The target was the sigma subunit of a eukaryotic AP complex: MIRFILVQNRQGKTRLSKWYVPYDDDEKVHLRGEVHRLVAPRDQSNFVEVGLFFCVCVDANDNELAYLEAIHFFVEVLDTFFDNVCELDLVFNFYKVYAIVDEIFLAGEIEATSKDVILARLEELEKLE

The starting binder was a nanobody, numbered sequentially along its chain, as is the target: EVQLQASGGGLVQAGGSLRLSCAASGSGVSVDAMAWYRQSPGKERELVAKSSDDDTYLADSVKGRFTISNDAAKNTVDLQMNSLKPEDTAVYYCNAEKIKDVGYFHLMRNVWGQGTQVTVSS

In silico complex, binder last:
Amino acid sequence: MIRFILVQNRQGKTRLSKWYVPYDDDEKVHLRGEVHRLVAPRDQSNFVEVGLFFCVCVDANDNELAYLEAIHFFVEVLDTFFDNVCELDLVFNFYKVYAIVDEIFLAGEIEATSKDVILARLEELEKLE
Amino acid sequence: EVQLQASGGGLVQAGGSLRLSCAASGSGVSVDAMAWYRQSPGKERELVAKSSDDDTYLADSVKGRFTISNDAAKNTVDLQMNSLKPEDTAVYYCNAEKIKDVGYFHLMRNVWGQGTQVTVSS
Repeated sequence: MIRFILVQNRQGKTRLSKWYVPYDDDEKVHLRGEVHRLVAPRDQSNFVEVGLFFCVCVDANDNELAYLEAIHFFVEVLDTFFDNVCELDLVFNFYKVYAIVDEIFLAGEIEATSKDVILARLEELEKLE
Repeated sequence: EVQLQASGGGLVQAGGSLRLSCAASGSGVSVDAMAWYRQSPGKERELVAKSSDDDTYLADSVKGRFTISNDAAKNTVDLQMNSLKPEDTAVYYCNAEKIKDVGYFHLMRNVWGQGTQVTVSS
């Protein structure tokens, strides 16, 4: 089960947060800070053009590979939808980003879906704008 | 694989003290953070205290009464519970976090110990 998903920039600003466990506001503030403190020093990539850290917190009784594949899939969908996704896409199109999150991680579970299905549904949502 | 062993629960009078202890074990593996959660009947499991990289968190309901300490060399975390109240009655769970990094992707895995009952009588 997924507990939460956070996307943060290098300075620790949260650009996306999904909480699947009922945390108090005080807990959420602490967790956002802790994730940044634990994760930011560990990034050794000099080629990360996105400038974002993608963090998924899970309970450890599940298949680790499935969660890593889901994170990669999430970024792949974002890249395809936004044509090389960047931080500003998350800021200015946050509701579309959250729609993608909800397609992949419904109620804290990984959904068995395809990129084409997700993109088709997002195109339908854009028609309603 | 990381395994957690918790100890120190029991029955205590209101105003009393207990010390919970948790040790993480596993071949060649350290953990990134350790925490104590608790769950009362009919309620969701809640974070009580957490320790990582000399940072600590205490829930508002336990500040001033509980203290968390760790020993990173032994992968242990202790929760000293003072001035206990009946509302502190719960099953207390030790938790450890292990982070796996793949570029800028970070999977934080939570490992849970078996619960230990703490009962505070009035």

Every structure and every shift in binding here came from computation, not from measurement.

## Mutant 1: positions 99 and 110

I99L+N110H was predicted to leave binding about the same. Both edits lay in CDR3. Leu99 still rested against the target's Leu38 and Arg42 and added Val39, but lost a backbone hydrogen bond to Arg42. His110 kept the main-chain pairing with target Val58 and Ala60, while giving up asparagine's side-chain hydrogen bond to Val58 and touching Cys57. Gains and losses may have cancelled, and the starting sequence remained the working design.

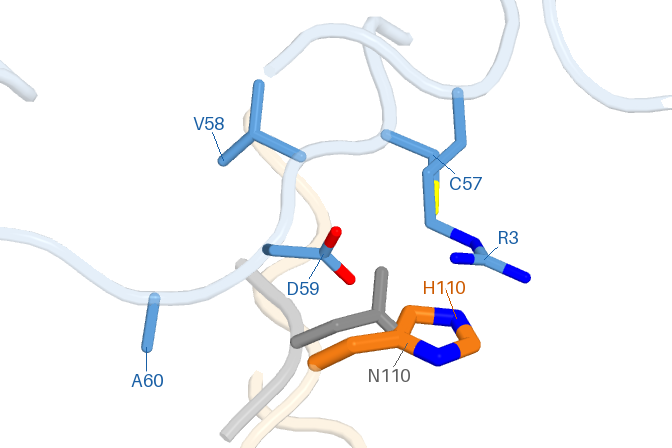
N110H is shown with the old side chain in gray, the new one in orange, and target Arg3, Cys57, Val58, Asp59 and Ala60 in blue. Dashes in these pictures mark polar contacts in a single prediction; the description keeps to bonds found in a majority of the models.

## Mutant 2: positions 54 and 105

D54G+F105G was predicted to boost binding, and it became the working design. Position 54, in CDR2, had no lasting target contact before or after. In CDR3, Phe105 had lain against the target's Phe54, Ile71, His72 and Val75, whereas glycine only grazed Phe54 and Ile71. The binder's Tyr104 also lost its main-chain bond to target Phe54. These losses did not explain the gain. Glycine may have eased the loop's turn, but neither edit was tried alone.

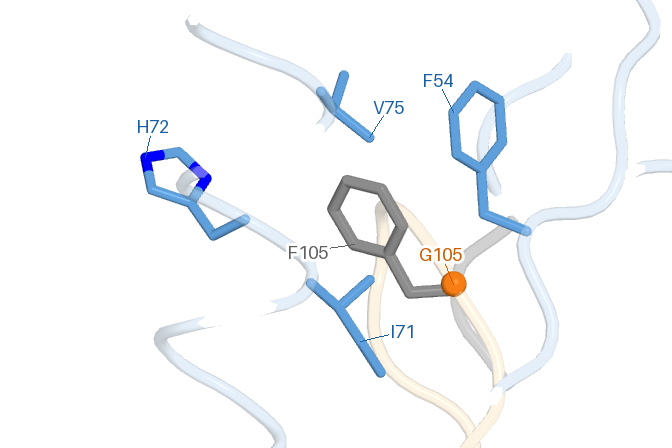
F105G is shown with target Phe54, Ile71, His72 and Val75.

## Mutant 3: positions 32 and 103

The prediction for D32Y+G103S was diminished binding, so it was set aside. In CDR1, Asp32 had formed a salt bridge with the target's Arg42, which tyrosine exchanged for contact with Glu34 and Leu38. Position 103 in CDR3 merely brushed target Asn46 and Phe47 either way. The missing charge pair was a plausible cause, though serine may also have restricted the loop.

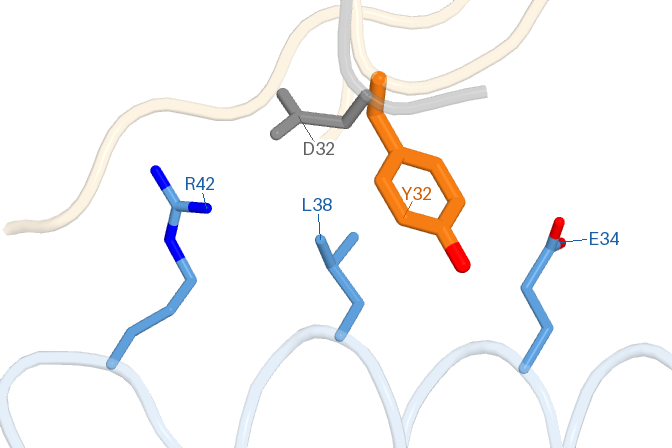
D32Y is shown with target Glu34, Leu38 and Arg42.

## Mutant 4: positions 99 and 106

I99V+H106R was predicted to diminish binding sharply. The complex could not be modelled reliably, so there were no new contacts to interpret. In the working design, Ile99 met the target's Leu38 and Arg42, while His106 sat against Val39 and Cys55 and paired its backbone with Phe54 and Val56. Valine would shorten the reach of the first, and arginine would bring a positive charge to a largely nonpolar site. Neither edit was kept.

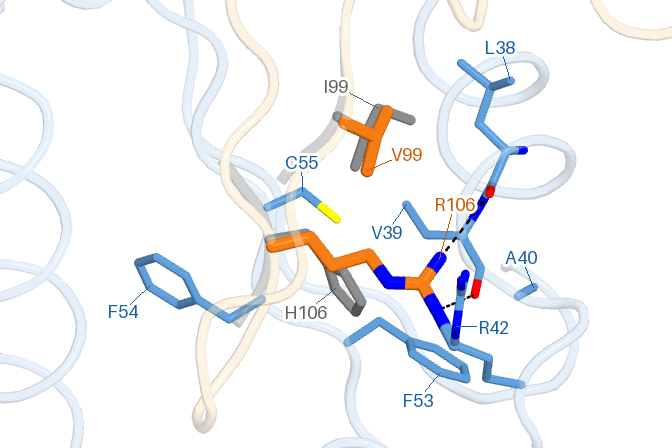
H106R and I99V are shown near target Leu38, Val39, Arg42, Phe54 and Cys55.

## Mutant 5: position 110

On its own, N110D brought a large predicted drop in binding and was discarded. Aspartate gained a salt bridge to the target's Arg3, but also lay near the negative Asp59. Unable to donate a side-chain hydrogen bond, it lost asparagine's link to the backbone of target Val58, and the main-chain bond to Ala60 went too. The binder's neighbouring Arg109 also lost its packing against target Glu64. In this setting, the disturbance apparently outweighed the new salt bridge.

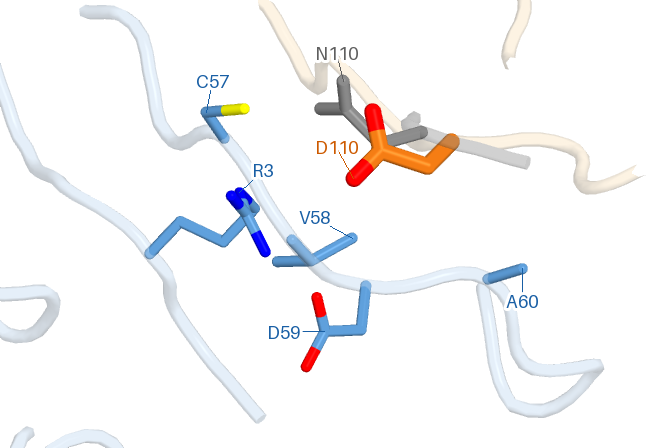
N110D is shown with target Arg3, Val58, Asp59 and Ala60.

## Mutant 6: positions 33 and 106

A33H+H106R was predicted to diminish binding greatly and was not carried forward. Again, no dependable binding mode emerged. Ala33 in CDR1 had only skimmed the target's Glu34, and histidine may have been too large there. Still, arginine at 106 was common to both mutants that could not be placed, suggesting that it suited the site by target Val39 and Cys55 poorly.

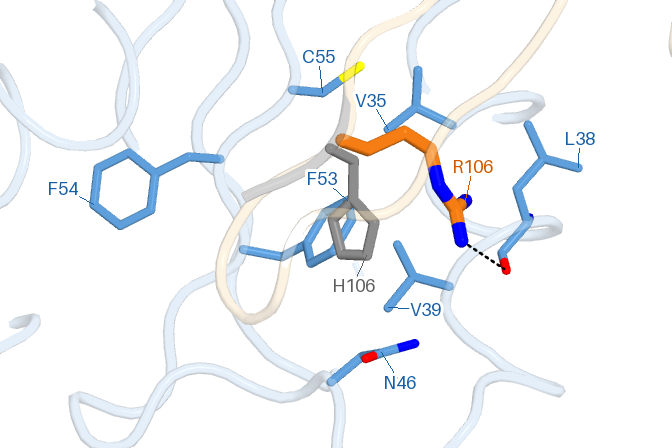
H106R is shown among target Val35, Leu38, Val39, Phe53, Phe54 and Cys55.

## Mutant 7: positions 103 and 106

With G103H+H106W, predicted binding hardly moved, and the working design stood. Trp106 preserved histidine's backbone pairing and side-chain contacts while extending to the target's Arg42 and Phe53. His103 made only glancing contact with target Ile71 and His72, and the binder's Asp101 stopped packing against Arg42. Position 106 evidently had room for a large ring, so size alone seemed unlikely to explain the arginine results.

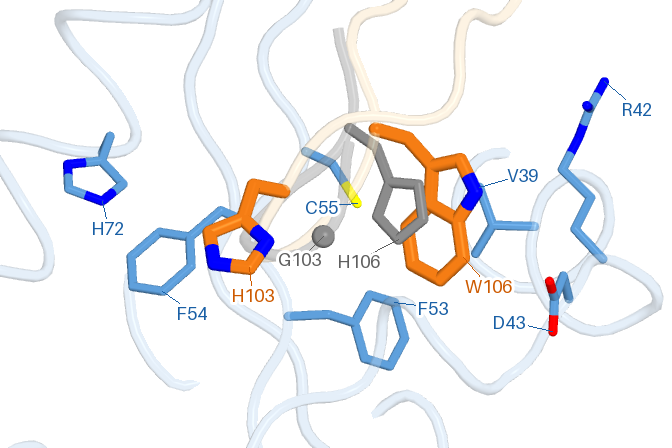
H106W and G103H are shown with target Val39, Arg42, Phe53, Cys55 and His72.

## Mutant 8: positions 106 and 108

H106F+M108I was predicted to boost binding and took over as the working design. Phe106 retained the target's Val39 and Cys55 and added Arg42, Gln44 and Phe53. Ile108, like methionine, lay against target Val35 and Cys57. Both kept their backbone bonds to the target strand, although the binder's Asp101 lost its salt bridge to Arg42. A nonpolar ring plausibly suited this hydrophobic surface, and branched isoleucine favors strand geometry, but their contributions could not be separated.

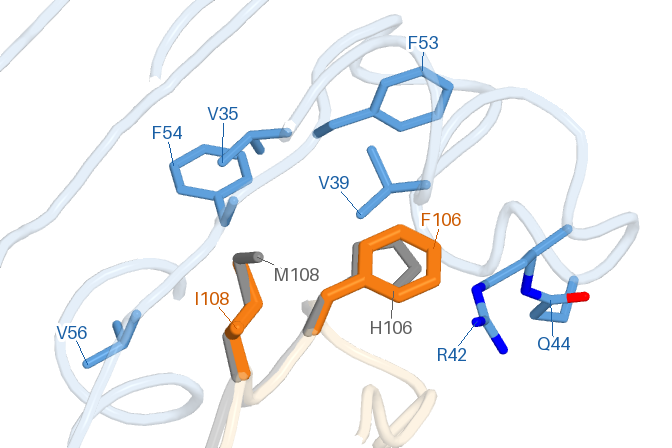
H106F and M108I are shown with target Val35, Val39, Arg42, Gln44, Phe53 and Val56.

## Mutant 9: position 97

The single edit E97W was predicted to boost binding, giving a new working design. Glu97, at the base of CDR3, had placed a negative charge near the target's Glu34. Tryptophan removed that pairing and settled against target Phe4, Leu31, Glu34, Val35 and Leu38. Nearby, the binder's Ile99 gained a backbone bond to Arg42 and its Arg109 engaged Asn61, though Asn110 lost its bond to Ala60. Relieving repulsion and covering a hydrophobic patch probably both helped.

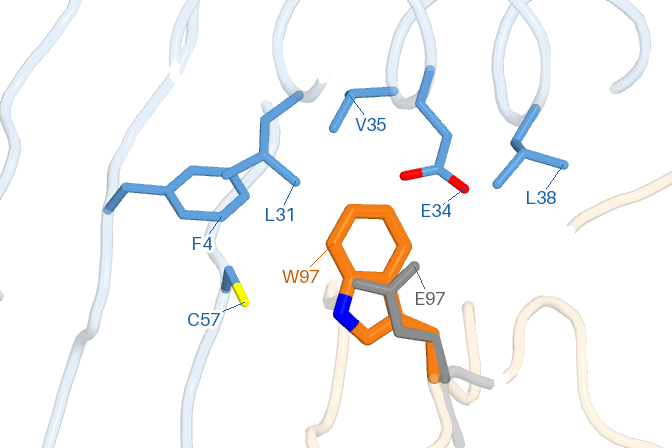
E97W is shown with target Phe4, Leu31, Glu34, Val35 and Leu38.

## Mutant 10: positions 53 and 110

D53A+N110D was predicted to diminish binding and was dropped. Position 53 in CDR2 had little contact to lose, skirting the target's Leu38 before and after. Asp110 again formed a salt bridge with target Arg3 and lacked the side-chain bond to Val58, while the binder's Arg109 let go of Asn61. The earlier single edit made aspartate at 110 the likelier cause.

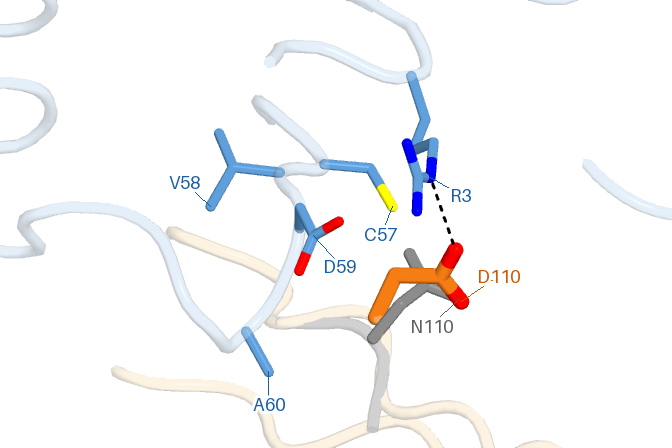
N110D is shown with target Arg3, Cys57, Val58, Asp59 and Ala60.

## Mutant 11: position 110

For N110Y, the prediction was greatly diminished binding, and asparagine stayed. Tyrosine touched the target's Arg3 and Cys57 and paired its main chain with Val58 and Ala60, but lost the side-chain bond to Val58. Histidine had made much the same exchange in the first mutant without a net penalty, so the contacts did not account for this drop. The larger ring may have been harder to accommodate.

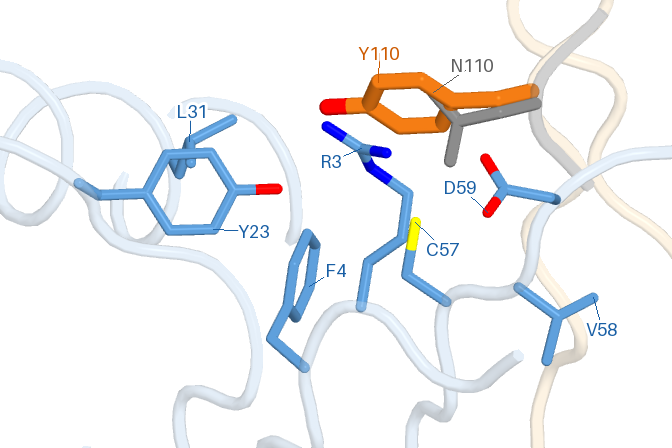
N110Y is shown with target Arg3, Phe4, Tyr23, Leu31, Cys57 and Val58.

## Mutant 12: positions 106 and 110

F106H+N110D was also predicted to diminish binding, so the working design was retained. The restored His106 hydrogen-bonded to the target's Asp43 but lost phenylalanine's contact with Arg42. Asp110 paired with target Arg3, and the binder's Arg109 once more released Asn61. Because aspartate at 110 could already account for a decline, this mutant did not establish how much Phe106 was worth.

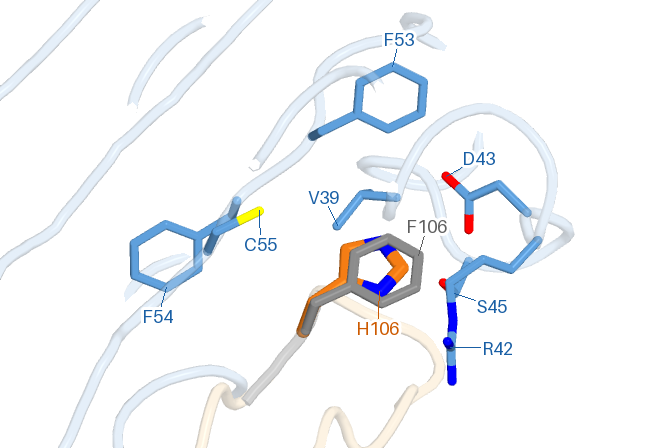
F106H is shown with target Val39, Arg42, Asp43, Phe53 and Cys55.

## Mutant 13: positions 109 and 110

R109L+N110T had little predicted effect on binding and was not adopted. Arg109 had hydrogen-bonded to the backbone of the target's Ala60 and Asn61, whereas leucine sat loosely by Val58, Ala60 and Glu64. Thr110, with its hydroxyl, preserved the side-chain bond to target Val58, and also touched Arg3 and bonded through its main chain to Ala60. A small neutral donor seemed able to stand in for asparagine.

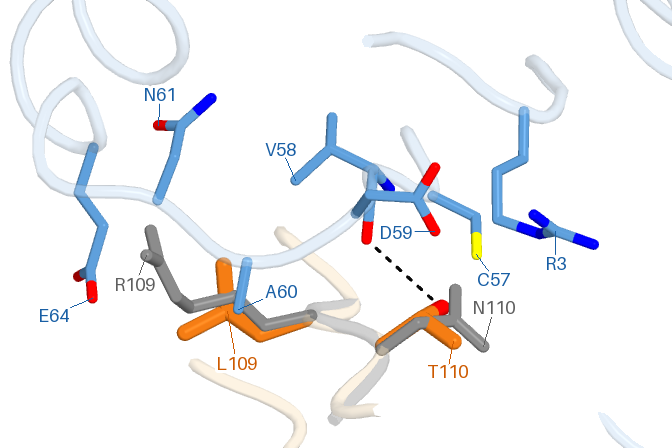
N110T and R109L are shown with target Arg3, Val58, Ala60, Asn61 and Glu64.

## Mutant 14: positions 109 and 110

R109L+N110D left predicted binding roughly level, and the working design stayed. Leu109 traded arginine's hydrogen bonds for packing against the target's Ala60 and Glu64. Asp110 formed its salt bridge with target Arg3, again without the side-chain bond to Val58, so that bond was not indispensable. Aspartate had accompanied a decline whenever arginine preceded it, which suggested that its cost depended on its neighbour.

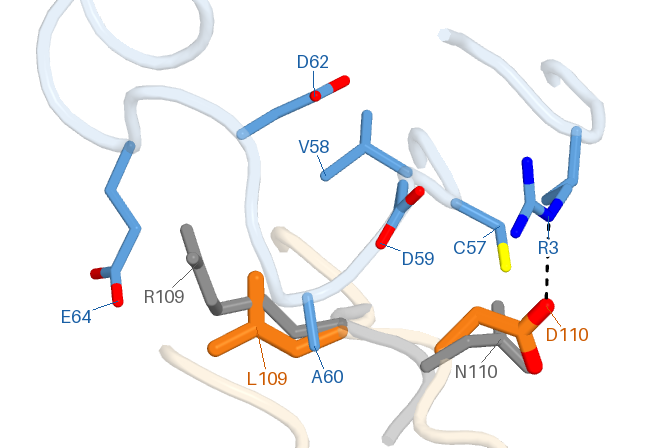
N110D and R109L are shown with target Arg3, Val58, Asp59, Ala60 and Glu64.

## Mutant 15: position 56

T56I was predicted to make no appreciable difference to binding and was not kept. Neither threonine nor isoleucine at this CDR2 position held a persistent contact with the target, so the added hydrophobic surface presumably had nothing to bury against.

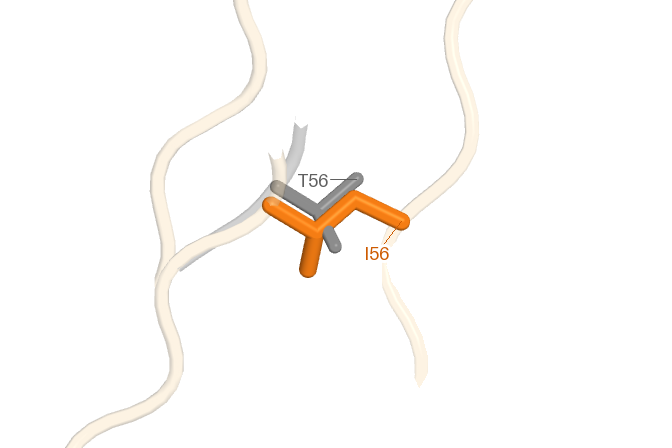
T56I is shown with no target residue near enough to be drawn.

## Mutant 16: positions 101 and 109

Predicted binding was essentially unchanged by D101S+R109L, and it too was left behind. Asp101 by then lay only loosely near the target's Arg42, as did the serine that replaced it. Leu109 gave up the bonds to target Ala60 and Asn61 and leaned on Glu64, while the binder's Asn110 lost its side-chain bond to Val58. Neither edited charge appeared essential.

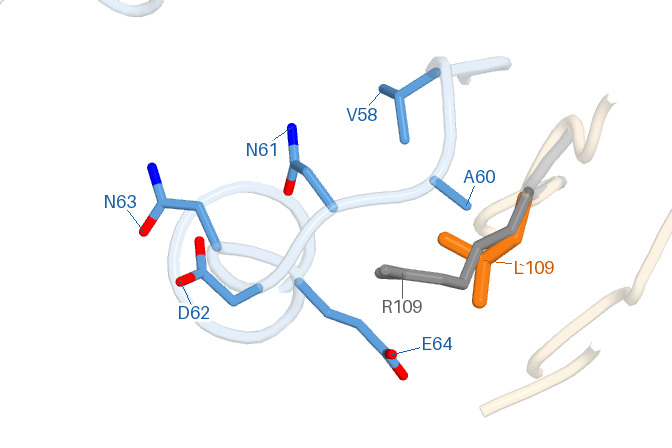
R109L is shown with target Val58, Ala60, Asn61 and Glu64.

## What the target wants

The best design was the ninth mutant, which carried D54G+E97W+F105G+H106F+M108I and was predicted to bind far better than the start, with a confidently modelled interface: EVQLQASGGGLVQAGGSLRLSCAASGSGVSVDAMAWYRQSPGKERELVAKSSDGDTYLADSVKGRFTISNDAAKNTVDLQMNSLKPEDTAVYYCNAWKIKDVGYGFLIRNVWGQGTQVTVSS

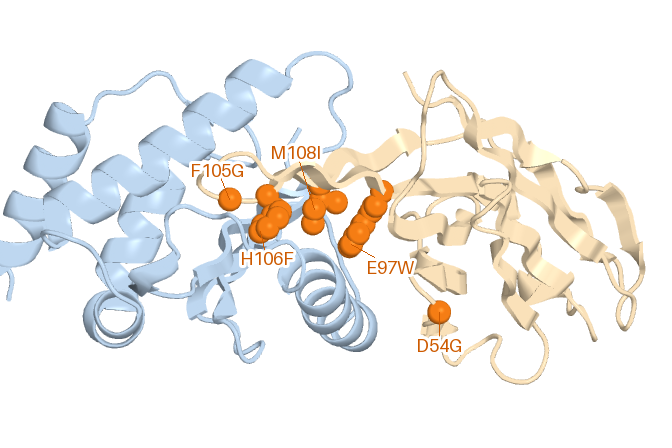
The whole final complex is shown with the target in pale blue, the binder in pale orange, and side chains differing from the start as orange spheres.

The predictions favored a CDR3 whose residues 106 to 110 paired, backbone to backbone, with the target strand from Phe54 to Val58, with nonpolar side chains on either face. Phe106 covered target Val39 and Cys55, Ile108 met Val35 and Cys57, and the unedited Leu107 lay against Val56, Val58 and Tyr67. The clearest single lesson was at binder position 97, where a large aromatic ring by target Phe4, Leu31, Val35 and Leu38 was preferred to an acid near Glu34. Position 99 took isoleucine or leucine, and the glycines at 54 and 105 were favored as a pair.

Complementary charges surrounded this core, with the binder's Asp32, Lys50, Asp55 and Lys100 meeting the target's Arg42, Glu34, Arg37 and Glu64, respectively. Of these, only Asp32 was edited, and never alone. At binder position 110, a modest neutral side chain such as asparagine or threonine was the safest predicted choice, while 56, 101 and 109 tolerated the changes tried. The predictions argued against arginine at 106, tyrosine at 110, and aspartate at 110 beside Arg109, even though that aspartate formed a new salt bridge.